The target was succinate dehydrogenase assembly factor 2, mitochondrial, from Obtectomera, possibly a single domain of it: MLENDLLLSTFAKKYLDDFSEEQTMMYDRLINSPSNDWDIFYWIVEKKPTPKEFDNEIMNLLKRHAKNEERTALRQPDLH

The starting binder was an antibody Fv: VH: QVQLVQSGAEVKETGESLNISCKVSGNSDTGRNFSWVRQMPGNGLEWMGRINVIAELINYRPSFQGHVTISADKSTSTAYLQWRSLKASDTAMYYCARMRRKRDYLGRRYQITPIWGQGTMVTVSS VL: EIVMTQSPLTLPVTPGAPASISCRSSQSVVNYKGRNIVDWYLQKPGQSPQLLIYLASIRYSGVPDRFSGSGSGTDFTLKISRVEAEDVGVYYCMQSLKGTDFGQGTRLEIK

Let's look at the site. It was a largely helical, acid-rich stretch from Lys14 to Asp28, with a short loop at Phe19 and Ser20, joined by Glu57, Leu61 and Arg64 farther along the sequence. Binder residues carry H: or L: for the heavy or light chain, target residues have no prefix, and numbering runs sequentially along each chain.

All structures and binding effects here were computed, not measured. Each candidate was built on and compared with the baseline, the best design up to that point.

## Candidate 1

H:R32G/H:I54K left predicted binding about unchanged, and the baseline stayed. In CDR-H1, H:Gly32 replaced a salt bridge to Asp18 with a backbone hydrogen bond. In CDR-H2, H:Lys54 still lay against Tyr15 and now hydrogen-bonded to the Lys14 backbone. Gains and losses may have cancelled.

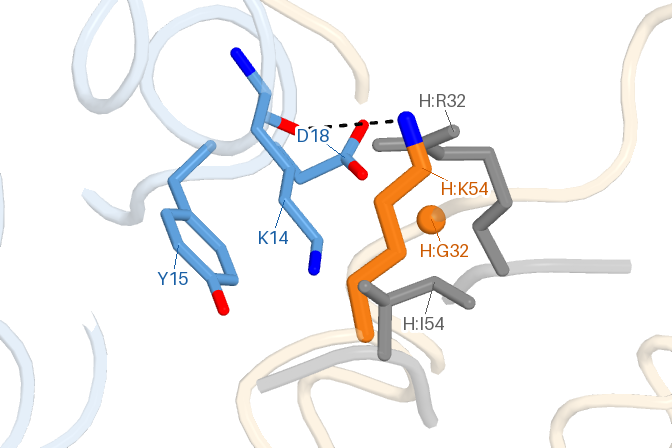
H:R32G/H:I54K with Lys14, Tyr15 and Asp18, showing old side chains in gray, new ones in orange and target residues in blue. In every panel, a dashed line is a polar contact in that particular model; the text follows the consensus of the predictions, so the two can differ.

## Candidate 2

H:E56Y/L:I37H was predicted to bind far more weakly. H:Glu56 had formed a salt bridge with Arg64, and L:Ile37, in CDR-L1, had rested against Glu21. Neither replacement held a steady contact, and the pose shifted. Disturbing both sides of the interface at once may have unseated the binder.

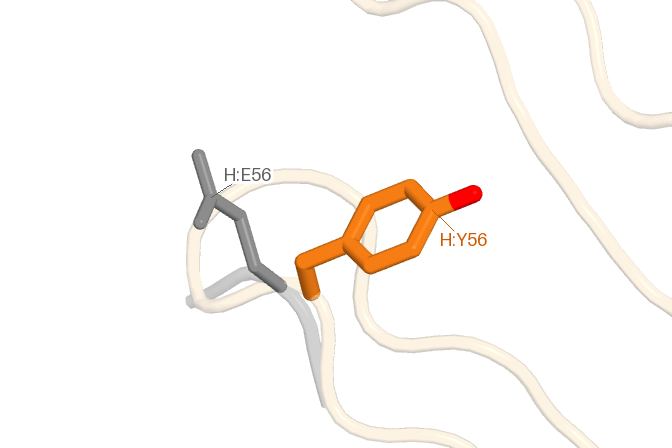
H:E56Y, with the old binder laid onto the new pose and no target residue near enough to draw.

## Candidate 3

H:R103Y/L:Y32L underperformed in silico. In CDR-H3, H:Arg103 had lain against Leu16 and Thr24, whereas tyrosine found no lasting partner. L:Tyr32 had covered Met25 and Asp28, but leucine reached only Met25. New light-chain contacts with Glu21 and Glu22 apparently did not compensate.

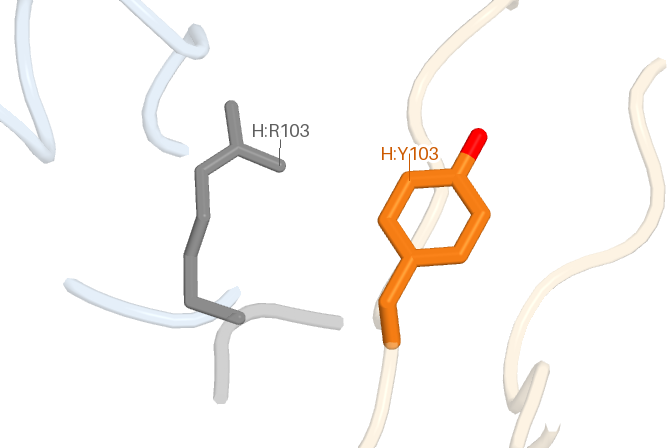
H:R103Y, with the old binder superimposed on the new pose and no target residue within drawing range.

## Candidate 4

The calculation disfavored L:L97F/L:K98P, both in CDR-L3. Phenylalanine turned a glancing contact into packing against Glu21, Glu22 and Met25. Proline, however, largely gave up the lysine's contact with Glu22, and H:Arg100 lost its salt bridge to Asp17. Removing a positive charge beside glutamates, or stiffening the loop, may have outweighed the added packing.

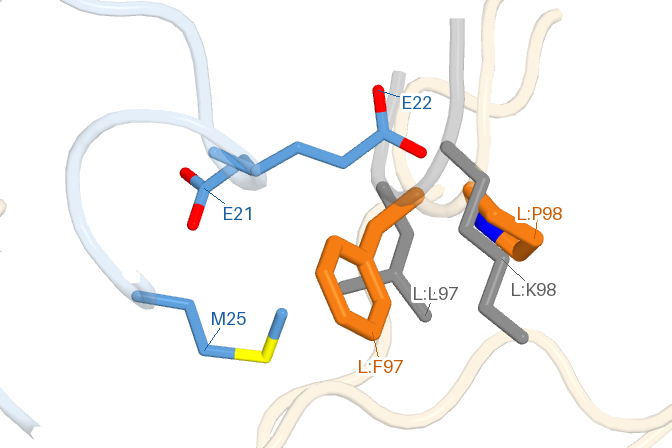
L:L97F/L:K98P with Glu21, Glu22 and Met25.

## Candidate 5

H:V53I/H:I54A/H:L106G/L:Y32R was expected to reduce affinity sharply. Positions H:53 and H:106 had no steady contact before or after. H:Ala54 only grazed Tyr15, where isoleucine had covered it and Lys14. L:Arg32 left Met25 and Asp28 and settled near Arg29, a like charge. Even an acidic site can hold an awkward spot for arginine.

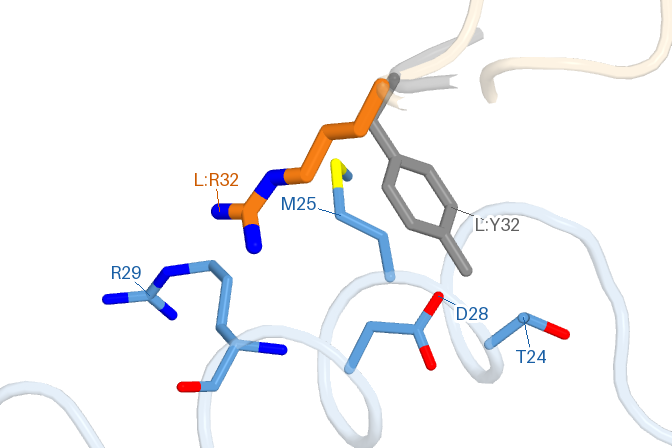
L:Y32R with Thr24, Met25, Asp28 and Arg29.

## Candidate 6

H:N59Y/H:R101Y/H:L106V/L:I37S was much less likely to bind, by the model. The edits removed the asparagine that hydrogen-bonded to Gln23, an arginine near Asp17, Asp18 and Glu21, and the isoleucine against Glu21. The complex could not be placed reliably, so there were no new contacts to interpret.

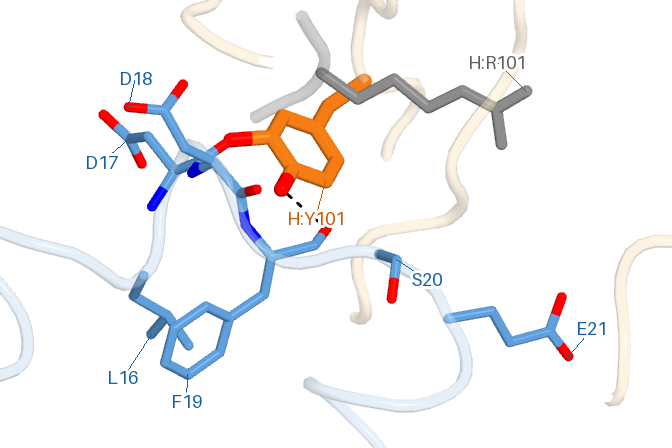
H:R101Y with the target stretch from Leu16 to Glu21.

## Candidate 7

H:R103I/L:Y32G was predicted to bind more weakly. Isoleucine lost the arginine's contacts with Leu16 and Thr24 and just brushed Glu21. Glycine, lacking a side chain, left Met25 and Asp28 mostly uncovered. H:Tyr105 picked up Thr24, apparently to little avail. As in candidate 3, these two positions changed together, so their effects could not be separated.

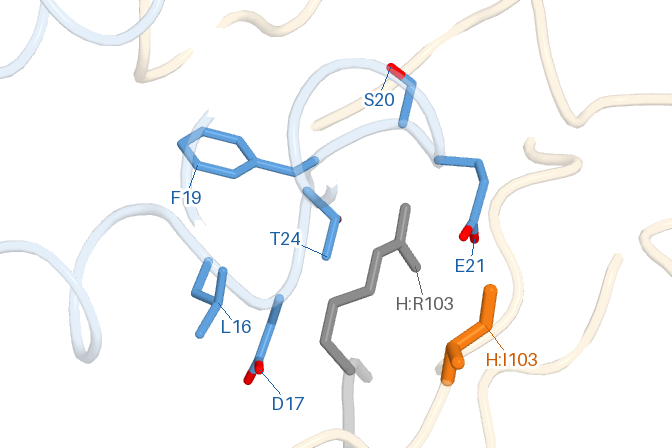
H:R103I with Leu16, Asp17, Phe19, Ser20, Glu21 and Thr24.

## Candidate 8

H:I54K/H:R100K outperformed the baseline in silico, and both edits were carried forward. H:Lys54 kept the packing against Lys14 and Tyr15 and added a hydrogen bond to the Lys14 backbone. Lysine can do both because its long hydrocarbon stem ends in a donor group.

H:Lys100 let go of Asp17, but H:Arg101 took over the salt bridge and packed there too. H:Arg109 met Leu16, while H:Arg103 left Thr24. Since H:Lys54 had also appeared in candidate 1 without a net gain, this CDR-H3 rearrangement may have mattered.

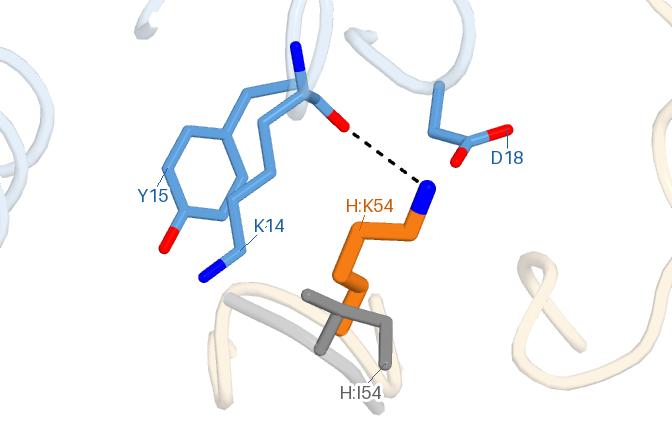
H:I54K with Lys14, Tyr15 and Asp18.

## Candidate 9

The calculation strongly disfavored H:R50S/H:K54Q/H:R103W/H:Q111H. H:Arg50 had hydrogen-bonded to Gln23 and the Asp18 backbone, and H:Gln111 to the backbone of Asp17 and Phe19. Serine and histidine kept none of this. H:Gln54 preserved the packing but not the Lys14 hydrogen bond, and H:Trp103 only skimmed Glu21. Losing the hold on the target's backbone was a plausible cause.

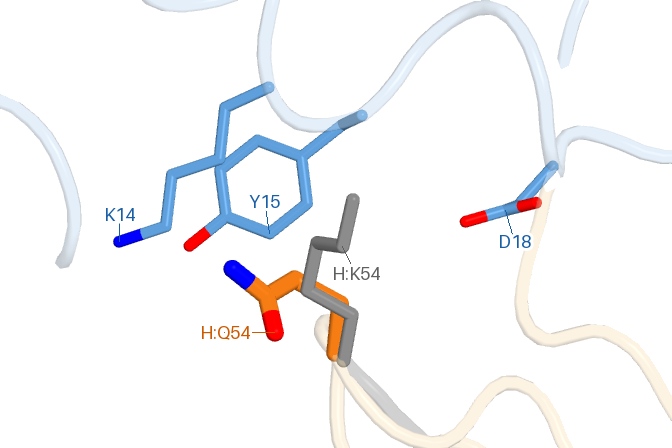
H:K54Q with Lys14, Tyr15 and Asp18.

## Candidate 10

H:R32K/H:N33A/H:N52Q/L:K33R was predicted to bind more tightly and became the baseline, with all four edits retained. H:Gln52 kept the asparagine's hydrogen bond to the Asp18 backbone and, being longer, also reached Gln23, which H:Arg50 released. L:Asn31 gained packing against Glu21.

Much was surrendered, though. H:Lys32 and H:Ala33 scarcely met Asp18, giving up a salt bridge and a hydrogen bond respectively. L:Arg33 lost the salt bridge to Asp28, and H:Lys54 its hydrogen bond to Lys14. The contacts did not readily explain the gain.

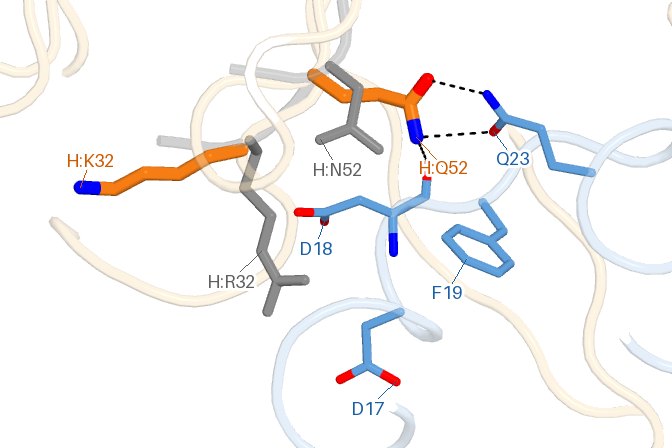
H:N52Q/H:R32K with Asp17, Asp18, Phe19 and Gln23.

## Candidate 11

H:G31H/H:A33Y/H:K54Y/H:Q111M badly underperformed in silico. H:His31 and H:Tyr33 both made fuller contact with Asp18, and H:Tyr54 packed against Lys14 instead of Tyr15. But methionine could not reproduce the hydrogen bonds of H:Gln111, and H:Arg50 lost the Asp18 backbone and Ser20. The added bulk may have crowded out better-placed polar contacts.

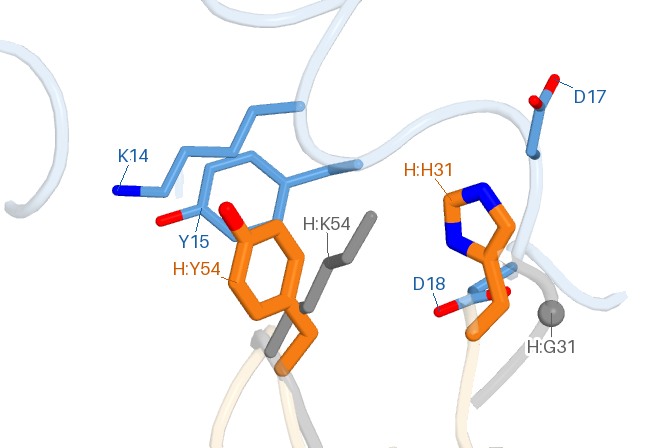
H:K54Y/H:G31H with Lys14, Tyr15, Asp17 and Asp18.

## Candidate 12

H:E56D/H:P114A made little difference to expected affinity and was not kept. The shorter aspartate lost the salt bridge and only brushed Arg64, while H:114 had no steady target contact in either form. H:Gln111 also slipped off Phe19. Neither the Arg64 bridge nor the Phe19 contact therefore seemed essential.

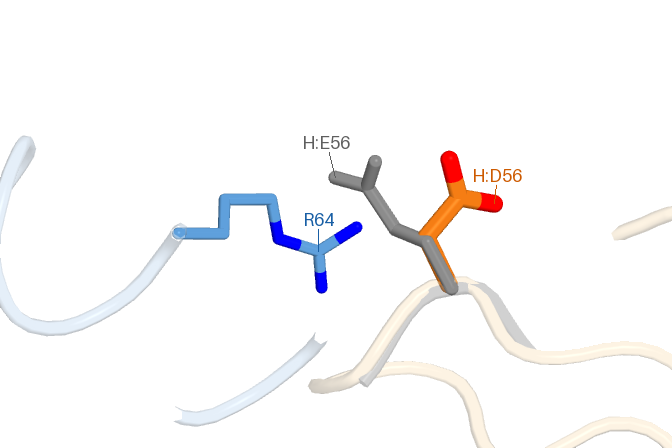
H:E56D with Arg64.

## Candidate 13

H:G31L/H:Y110F/L:N31F/L:L97V was predicted to bind much more weakly. L:Asn31 had hydrogen-bonded to Glu21 and packed against it. Phenylalanine, with no side-chain donor, did neither. H:Leu31 found no partner, and H:Phe110 and L:Val97 remained marginal. H:Arg50 again lost Asp18 and Ser20, and a new salt bridge from L:Arg35 to Glu21 apparently could not offset the losses.

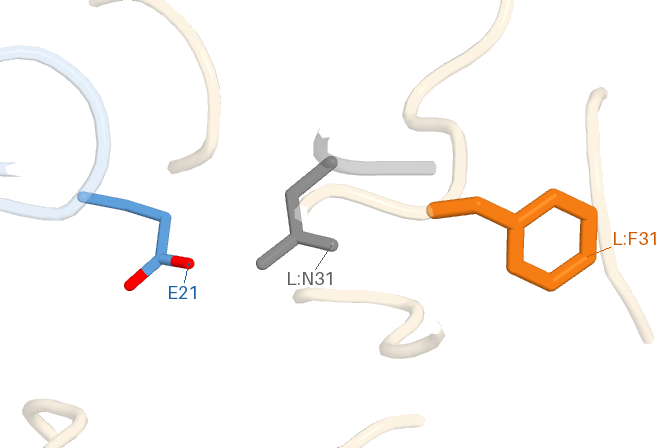
L:N31F with Glu21.

## Candidate 14

H:E56N/L:R33Y was less likely to bind, by the model. L:Tyr33 gained packing against Met25 and a hydrogen bond to Asp28, while H:Asn56 lost the Arg64 salt bridge. Aspartate had lost that bridge without apparent cost, so perhaps a negative charge near Arg64 was what counted. Removing the light-chain positive charge near Asp28 could equally have been responsible.

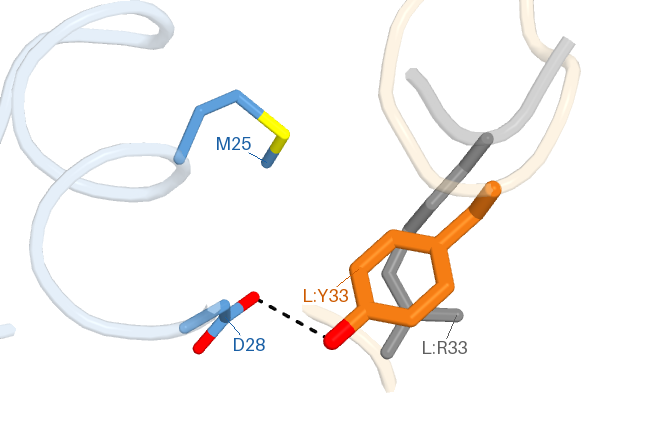
L:R33Y with Met25 and Asp28.

## Candidate 15

L:N31Q/L:Y32F was expected to reduce affinity greatly. These look like mild edits. Yet glutamine, though still hydrogen-bonded to Glu21, no longer packed against it. L:Tyr32 had hydrogen-bonded to Asp28 in this baseline, and phenylalanine lost that bond along with all steady contact with Met25 and Asp28. The hydroxyl may have been holding the ring in place.

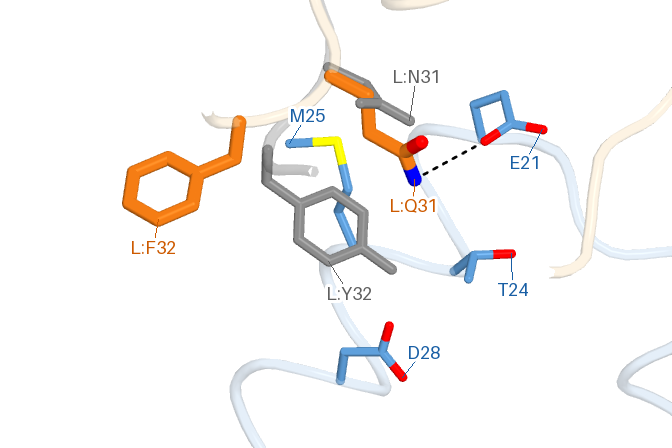
L:Y32F/L:N31Q with Glu21, Thr24, Met25 and Asp28.

## Candidate 16

H:G31R/H:A33D/H:R101T/L:L97T was disfavored by the calculation. H:Thr101 swapped the Asp17 salt bridge for a hydrogen bond to that residue's backbone. H:Arg109 also lost its bridge to Asp17, although H:Arg103 formed one. The other edited residues stayed at the fringe of the interface, but H:Asp33 put a negative charge near Asp18, which may have been unwelcome.

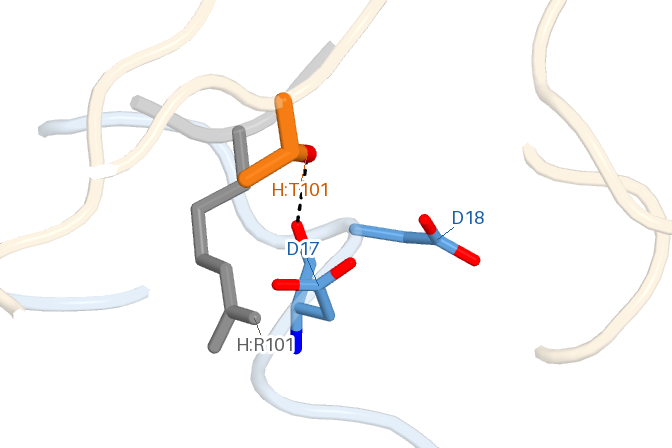
H:R101T with Asp17 and Asp18.

## Candidate 17

The model judged H:G31N/H:A33L far less likely to bind. Both positions only grazed Asp18 before and after, so their own contacts explained little. Elsewhere, H:Gln111 lost its packing against Phe19 and L:Asn31 against Glu21, while H:Lys54 regained its Lys14 hydrogen bond. Larger side chains may have disturbed CDR-H1 and its neighbors.

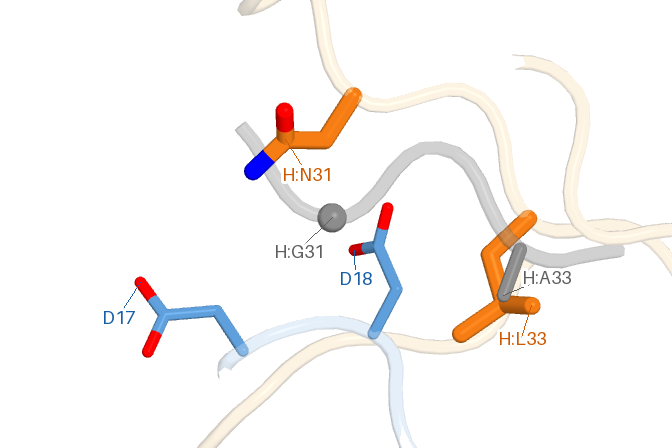
H:G31N/H:A33L with Asp17 and Asp18.

## What the predictions favored

The best design overall was candidate 10, carrying H:R32K/H:N33A/H:I54K/H:N52Q/H:R100K/L:K33R. It had a confidently modelled interface and was predicted to bind more tightly than the start.

Its sequence was: VH: QVQLVQSGAEVKETGESLNISCKVSGNSDTGKAFSWVRQMPGNGLEWMGRIQVKAELINYRPSFQGHVTISADKSTSTAYLQWRSLKASDTAMYYCARMKRKRDYLGRRYQITPIWGQGTMVTVSS VL: EIVMTQSPLTLPVTPGAPASISCRSSQSVVNYRGRNIVDWYLQKPGQSPQLLIYLASIRYSGVPDRFSGSGSGTDFTLKISRVEAEDVGVYYCMQSLKGTDFGQGTRLEIK

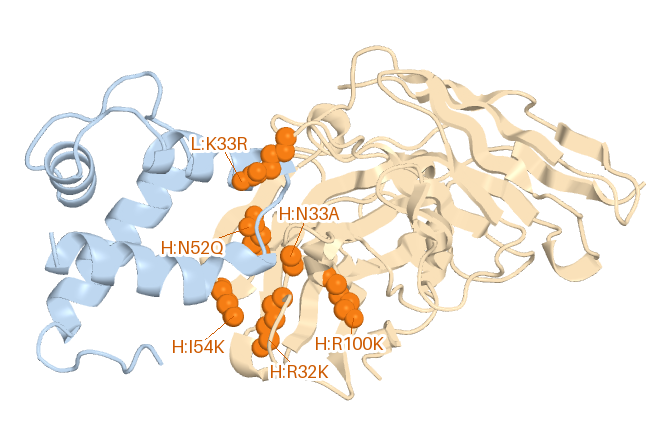
The final complex, with the target in pale blue, the binder in pale orange and side chains differing from the start as orange spheres.

So what did this target want? Edits always came in groups, so these preferences are inferences. At the center, the predictions favored long hydrogen-bond donors reaching the target's backbone from Asp17 to Phe19: H:Arg50, H:Gln52 and H:Gln111. They also favored positive charge at Asp17, supplied by H:Arg101 and H:Arg109.

On one flank, they favored a long side chain at H:54 against Tyr15, with lysine in the best design, and an acidic residue at H:56 near Arg64. H:Ala55 sat against Tyr15 and Leu61 and was never varied. On the other flank, they favored L:Asn31 and L:Ile37 against Glu21, L:Lys98 and the L:Gly99 backbone at Glu22, and L:Tyr32, with both ring and hydroxyl, across Met25 and Asp28.

The predictions argued against enlarging H:Gly31 or H:Ala33, replacing the central donors with short or hydrophobic residues, and placing positive charge beside Arg29. Extra aromatic packing did not improve predicted binding when it came at the expense of well-placed polar or charged groups.